Mutating a minibinder against a NinB family protein

The target was a NinB family protein from Hyphomicrobiales.

Target sequence: MSDRFVDTEQARQMLILFIQAQKLPFTATLAPGKHRTTAQNRLQRKWMTEIAEQMPDEKAEYWRGYCKLRFGVPMLRAENEEFRAKYDAVVKPLSYEQKIAIMSEPLDLPVTRIMTTKQKTAYLDEIFRHFSEQGVILTIPDDPSLIGQPERRKVA

Starting binder: EAERLLALIRANGDDLSALSPEEQARFIDIAFDVILEFLEEQGLIEDLAEWRRRMEPFRREWKRRLRQ

Folding the sequences together gives this model.
């Protein structure tokens, strides 16, 4: 299943191409509107590109899987018992390379897609801190609440 | 067989390397089945049989790498 936000004509054209490539039969759902989780998904994609440009040994898709594995999995294992049970049974024993592959296309284990908005905010904050500490410059969003700032407990 | 392989993995610290290459290949099949079931429970797959068929090349590639 693919979850795509379409807010530009370019995104519409990419969705059309994606649909044309899918085998029949399939089910598609369109929902109107825009919400904060969609903005967070767009920011994450932008950050993966920026990381790959500054750490070019790996592609953006690798870094997306890396973040899911390093920051997303521990959060979900702590907060989602069904995810924990299945992950620990059959993913945890796999090699690092296999874990990254599962997080990436085409398998694309749903880690961020099953997060709440609050969980996604904390996840993005972890990514920002991790890569900033390594000297990677990530675009700061116009709406800082997408990454938990200035509303993080560090202020209080 | 799945339970036996899981028990072996747990006995060896959740490390797949304790299994022979053939046992690792069987575990990969089990892992794909569990992952597919999880995706289905989340409403992400409507036709499990079709998804399994589409993923078969990737599962074969992982098992092929184990034999190298």
């Amino acid at each position: 299943m693919s979850d795509r936000f379409v807010d530009t004509e370019q995104a519409r054209q990419m969705l059309i191409l994606f649909i044309q490539a899918q085998k029949l039969p399939f089910t598609a759902t369109l929902a109107p509107g825009k919400h904060r989780t969609t903005a967070q998904n767009r920011l994450q994609r932008k950050w993966m590109t920026e990381i790959a440009e500054q750490m070019p040994d790996e592609k953006a898709e690798y870094w997306r899987g890396y973040c899911k594995l390093r920051f997303g999995v521990p959060m979900l294992r702590a907060e989602n018992e069904e995810f924990r049970a299945k992950y620990d049974a059959v993913v945890k024993p796999l090699s690092y390379e296999q874990k990254i592959a599962i997080m990436s296309e085409p398998l694309d284990l749903p880690v961020t897609r099953i997060m709440t908005t609050k969980q996604k905010t904390a996840y993005l904050d972890e990514i920002f801190r991790h890569f900033s500490e390594q000297g990677v410059i990530l675009t700061i969003p116009d709406d800082p609440s997408l990454i938990g700032q200035p509303e993080r407990r560090k202020v209080a | 067989e799945a339970e036996r392989l899981l028990a072996l993995i747990r006995a060896n610290g959740d490390d797949l390397s304790a299994l022979s290459p053939e046992e690792q290949a069987r575990f990969i099949d089990i892992a794909f089945d569990v992952i597919l079931e999880f995706l289905e429970e989340q409403g992400l797959i409507e036709d499990l049989a079709e998804w399994r068929r589409r993923m078969e090349p990737f599962r074969r590639e992982w098992k092929r790498r184990l034999r190298q």

All structures and binding outcomes described here were computed, and none was measured experimentally.

The first variant combined L6Y, L16F and F38H, and was predicted to bind worse than the starting binder, which remained the template, the best design so far. In the template, Leu6 grazed target Ala89, loop residue Leu16 lay against target Pro93 and Leu94, and Phe38 in helix 2 rested on target Glu82, Phe83, Lys86, Pro110 and Ile114. A polar histidine may suit that partly hydrophobic site poorly, but the variant could not be placed reliably, and no single mutation could be blamed.

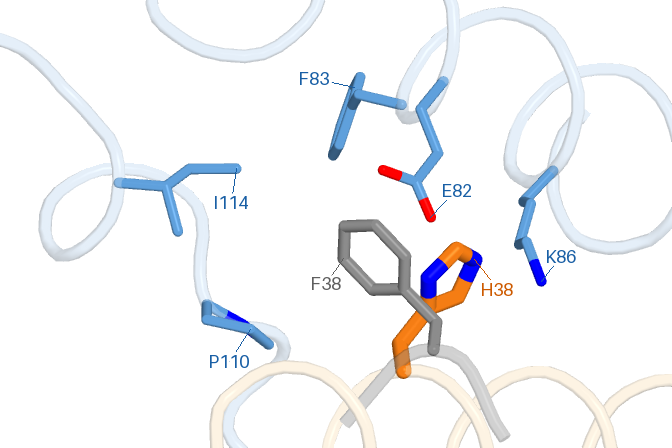
F38H, overlaid on the template pose, near target Phe83, Lys86, Pro110 and Ile114, with the old side chain gray, the new one orange and target residues blue. The close-ups each come from a single predicted structure, whose polar contacts are dashed; the text counts only contacts that most of the models share.

With I30V, E41Y and Q42E, all in helix 2, predicted affinity was lower. Ile30 had brushed target Val90, Gln42 had touched target Ile114, and Glu41 had formed a salt bridge with target Lys86. The new binding mode was uncertain, though tyrosine could not have kept that charge pair.

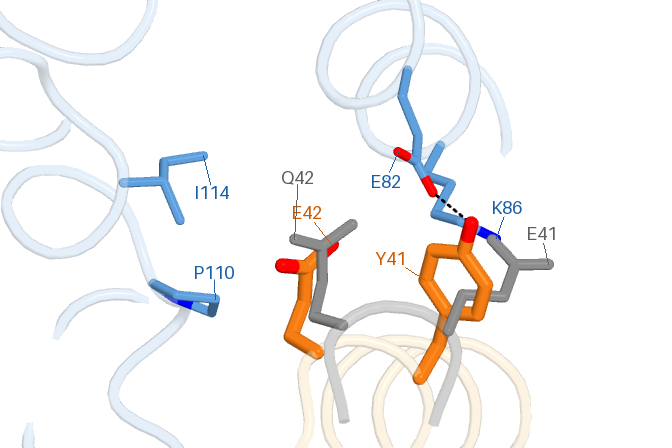
E41Y and Q42E near target Glu82, Lys86, Pro110 and Ile114.

Introducing I9W, G43T and E50Y weakened the modelled interaction. Only Ile9, in helix 1, had made a consistent contact, with target Pro93. Tryptophan may have been too bulky there, or losing the loop glycine may have strained the binder; without a dependable pose, these could not be told apart.

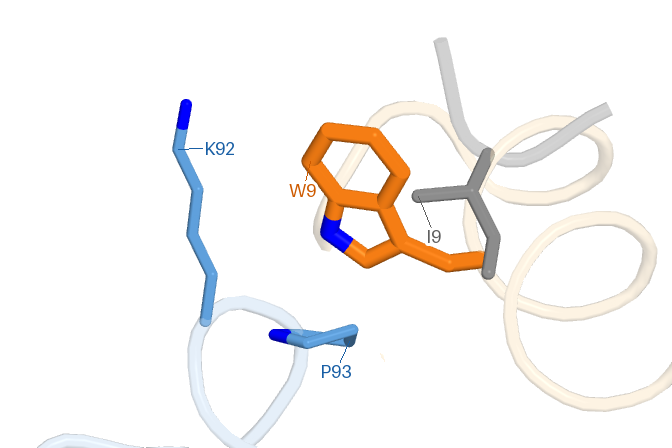
I9W beside target Lys92 and Pro93.

V34F alone was predicted to bind worse. Val34 had sat on helix 2 against target Lys86 and Val90, and the mutant found no well-defined position. A phenyl ring probably needs more room than these two closely apposed helices leave.

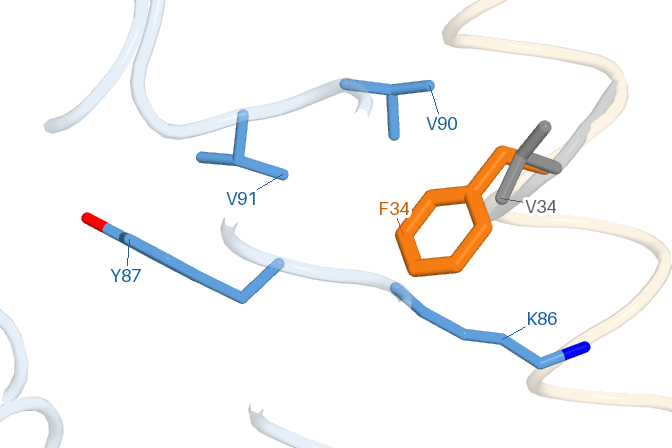
V34F, overlaid on the template pose, near target Lys86, Tyr87, Val90 and Val91.

Tried by itself, E41Y lowered predicted affinity and left the binding mode unresolved. Binder Glu41 had lain between opposite charges, pairing with target Lys86 while close to target Glu82. Tyrosine would remove both the attraction and the repulsion, so the result suggests that the salt bridge mattered more.

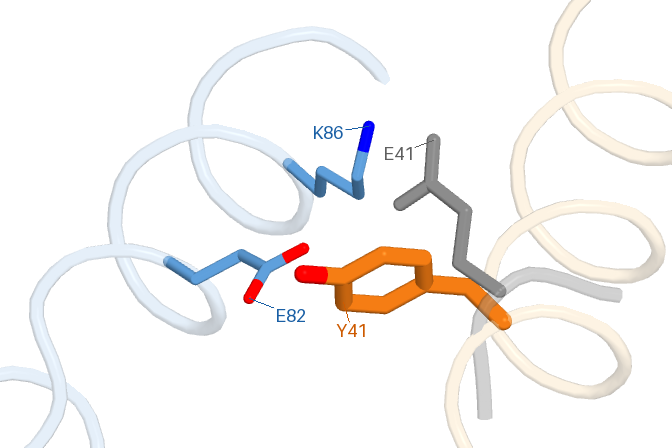
E41Y beside target Glu82 and Lys86.

The modelled interaction also got weaker with F27Y. Phe27, in helix 2, had covered a hydrophobic patch formed by target Val90, Pro93 and Leu94. No trustworthy pose emerged, but the added hydroxyl would plausibly be costly to bury among side chains that offer it no hydrogen bond.

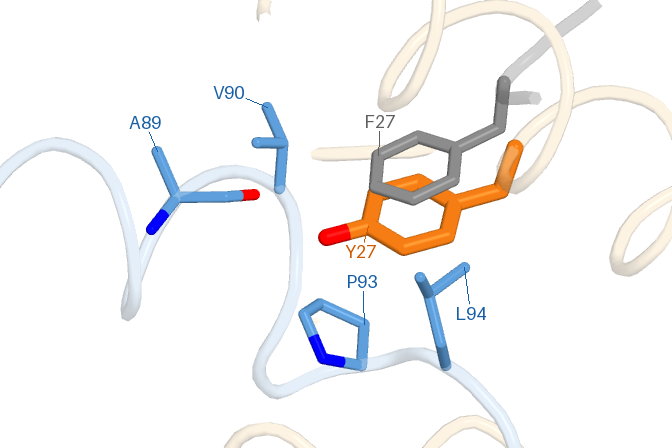
F27Y, overlaid on the template pose, near target Val90, Pro93 and Leu94.

A variant carrying F27I, E41S and L44R was predicted to bind worse. It replaced the ring over target Val90, Pro93 and Leu94, removed the charge facing target Lys86, and put arginine where loop residue Leu44 had met target Pro110. Any of these could have hurt, and the complex was too uncertain to say which.

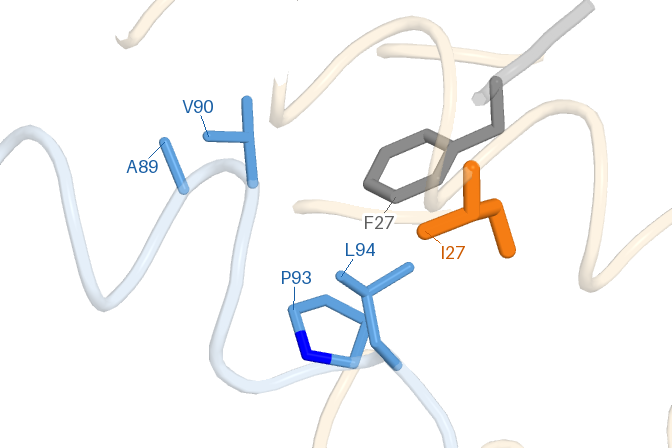
F27I, overlaid on the template pose, near target Val90, Pro93 and Leu94.

L6Y on its own gave lower predicted affinity. Leu6, in helix 1, had made only glancing contact with target Ala89, which does little to explain why the mutant could not be placed reliably. Tyrosine may have crowded the interface edge or disturbed the binder's own fold.

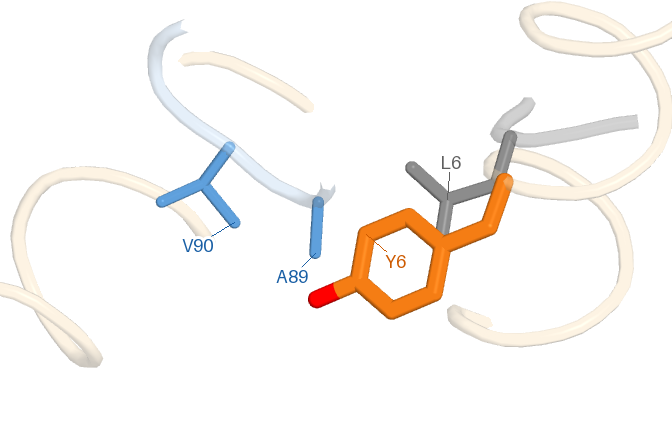
L6Y near target Ala89 and Val90.

With F58M, the modelled interaction became much stronger, and this variant became the template. Phe58, in helix 3, had rested on target Pro106, whereas methionine only skimmed Pro106 and Ala101. Elsewhere, binder Asp14 reached target Pro93, and Ile35 reached target Val91 and Leu107. Binder Leu16, Phe32 and Phe38 lost their contacts with target Leu94, Leu107 and Glu82, respectively. Since methionine itself touched so little, I suspect that exchanging a rigid ring for a flexible chain let the whole binder settle more favorably.

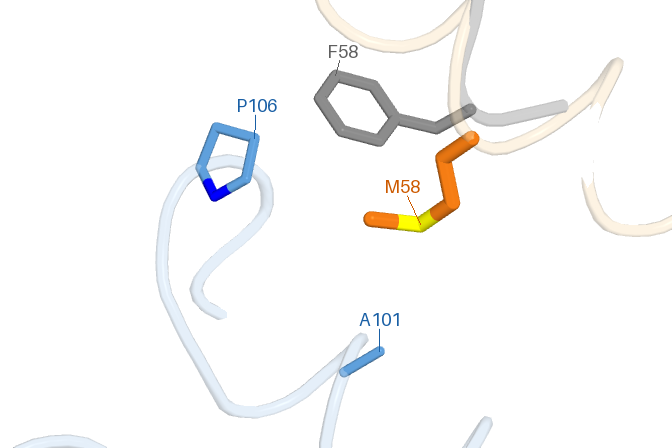
F58M, with the old binder overlaid on the new pose, near target Ala101 and Pro106.

E41W, M55L and R65H together made predicted affinity much lower. In the template, Glu41 had a backbone hydrogen bond to target Gln22 as well as its Lys86 salt bridge. On helix 3, Met55 lay against target Pro106 and Leu107, and Arg65 paired with target Glu97. Giving up charge pairs on both helices is a plausible cause, although the variant had no reliable pose and the mutations were not separated.

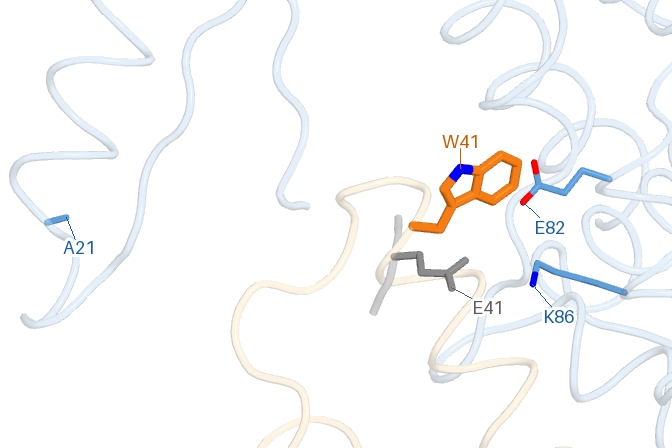
E41W near target Ala21, Glu82 and Lys86.

The loop mutation L16P was predicted to bind better and was carried forward. Proline touched target Pro93, just as leucine had, so the contacts do not explain the gain. Proline restricts the backbone and may have helped hold this loop in its binding conformation.

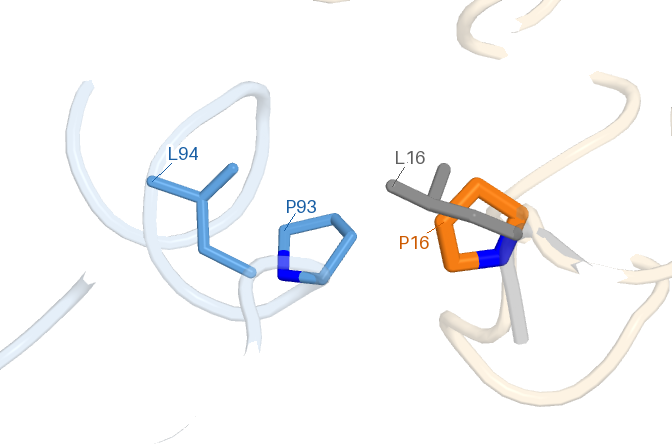
L16P beside target Pro93 and Leu94.

For E37L, in helix 2, predicted affinity was lower. Neither side chain made a persistent target contact. Nearby, binder Phe38 gained target Leu109, while Val34 lost target Lys86 and Gln42 lost target Ile114. The helix may have shifted slightly, perhaps because the glutamate had offered longer-range attraction to Lys86.

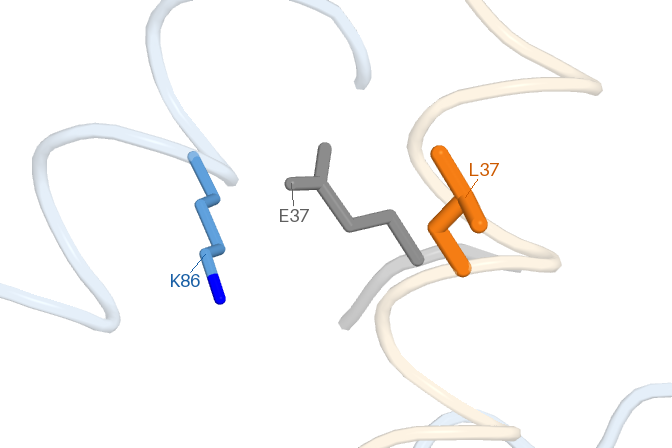
E37L near target Lys86.

E1D left predicted affinity essentially unchanged and was not kept. This conservative swap at the binder's N terminus made no lasting target contact before or after, and only the contact between binder Leu6 and target Ala89 disappeared.

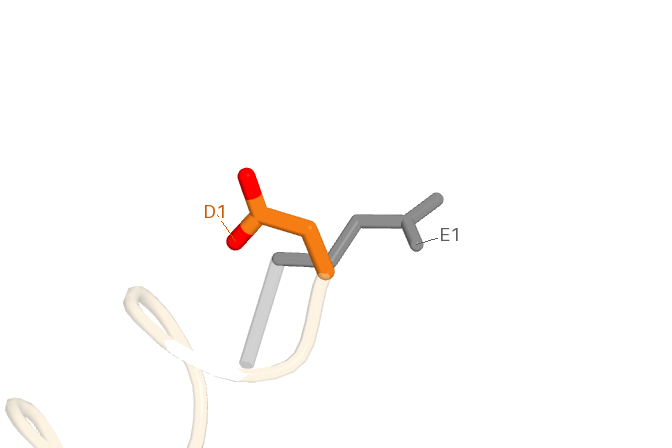
E1D, with no target residue close enough to be drawn.

The combination L6E, L44F and E46A was predicted to bind much worse. Glu6 still touched target Ala89, Phe44 added target Ile114 to the Pro110 and Arg113 contacts of leucine, and Ala46 gave up a faint contact with target Leu17. However, binder Asp14 came away from target Lys92 and Pro93, breaking its salt bridge with the lysine. That loss may have outweighed the extra hydrophobic contact, though which mutation caused it is unknown.

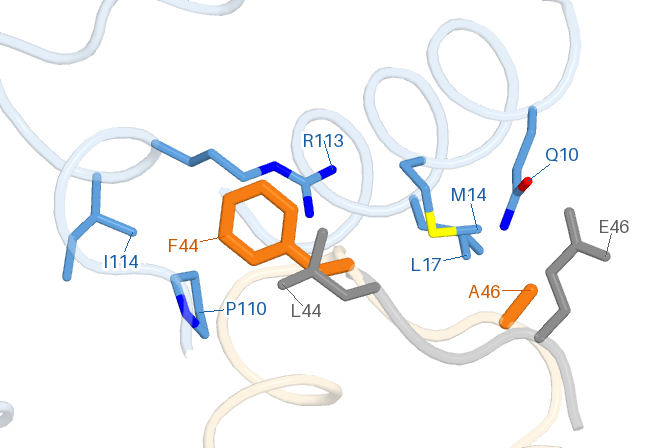
L44F and E46A near target Leu17, Pro110, Arg113 and Ile114.

With I9V, L48E and A49R, the modelled interaction stayed about as strong, and the template stood. Valine kept the contact with target Pro93, while positions 48 and 49 in helix 3 remained clear of the target. Binder Ile35 traded target Val91 for Leu109, and Phe38 gained target Tyr87 and Leu109, but Leu44 lost target Pro110 and Trp62 lost target Leu94. These shifts may have roughly cancelled.

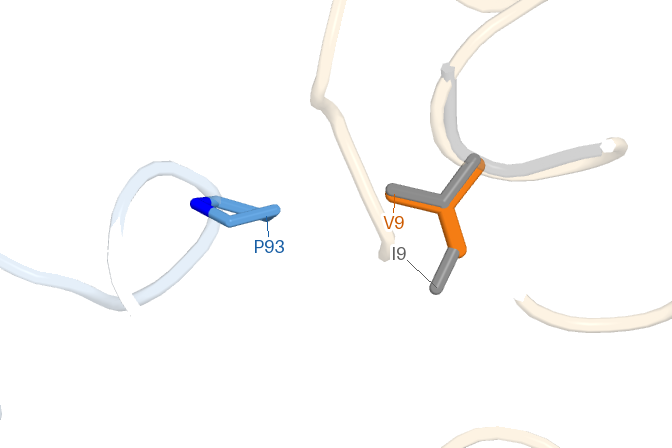
I9V beside target Pro93.

E40R, I45L and L48E together raised predicted affinity and were adopted. None of the new side chains consistently touched the target, and the slight contact of Glu40 with target Ala21 was gone. Binder Gln42 gained a hydrogen bond to target Glu82, Phe38 gained target Ile114, and Ile35 moved from target Val91 to Leu109, while Leu44 lost target Arg113. The benefit seems indirect, perhaps a reseating of the end of helix 2, and cannot be assigned to one mutation.

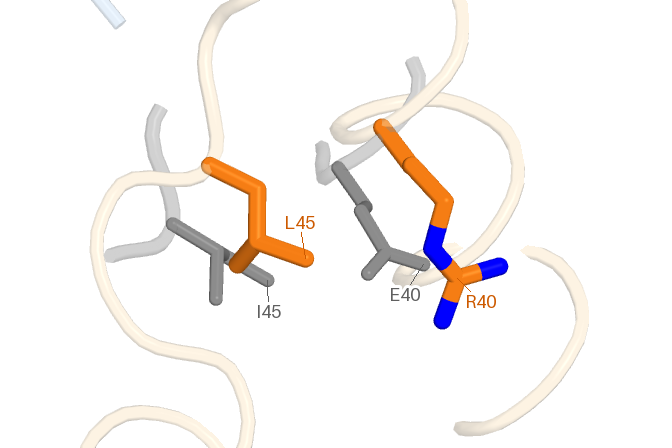
I45L and E40R, with no target residue close enough to be drawn.

That variant was the best overall. It carried L16P, E40R, I45L, L48E and F58M, had a confidently modelled interface, and was predicted to bind much better than the starting binder.

Final binder: EAERLLALIRANGDDPSALSPEEQARFIDIAFDVILEFLREQGLLEDEAEWRRRMEPMRREWKRRLRQ

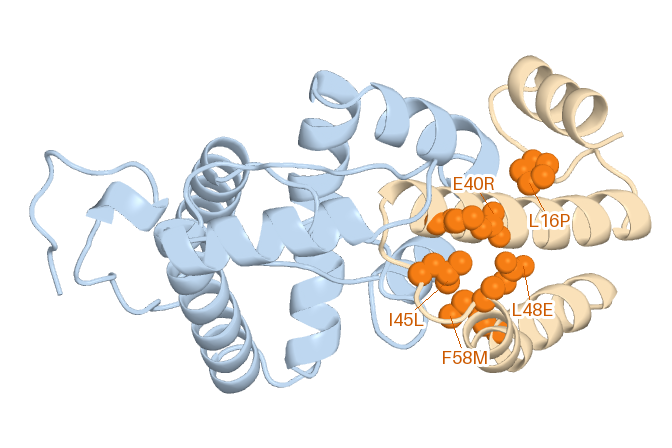
The final complex, with the target pale blue, the binder pale orange and side chains that differ from the start as orange spheres.

The predictions favor a closely fitted hydrophobic surface against this target. Binder Phe27, Ala31 and the compact Val34 covered target Val90, with Phe27, Ile9 and Pro16 meeting target Pro93. Binder Phe32, Ile35, Trp51 and Met55 gathered around target Leu107, while Phe38, Leu39 and Leu44 met target Pro110, and Trp62 lay against target Leu94, Gln98 and Ile102. Many of these positions were never mutated individually, so their importance is inferred from the structure. Isolated mutations supported flexible methionine over phenylalanine at 58, and proline over leucine at 16.

Around that surface, the predictions favor complementary polar residues: binder Glu37 and Glu41 for target Lys86, Asp14 for target Lys92, Arg54 for target Glu105, Arg65 for target Glu97, and Gln42 hydrogen bonded to target Glu82. They argue against bulky aromatics at binder positions 6 and 34, an added hydroxyl at 27, and uncharged replacements for the glutamates facing Lys86.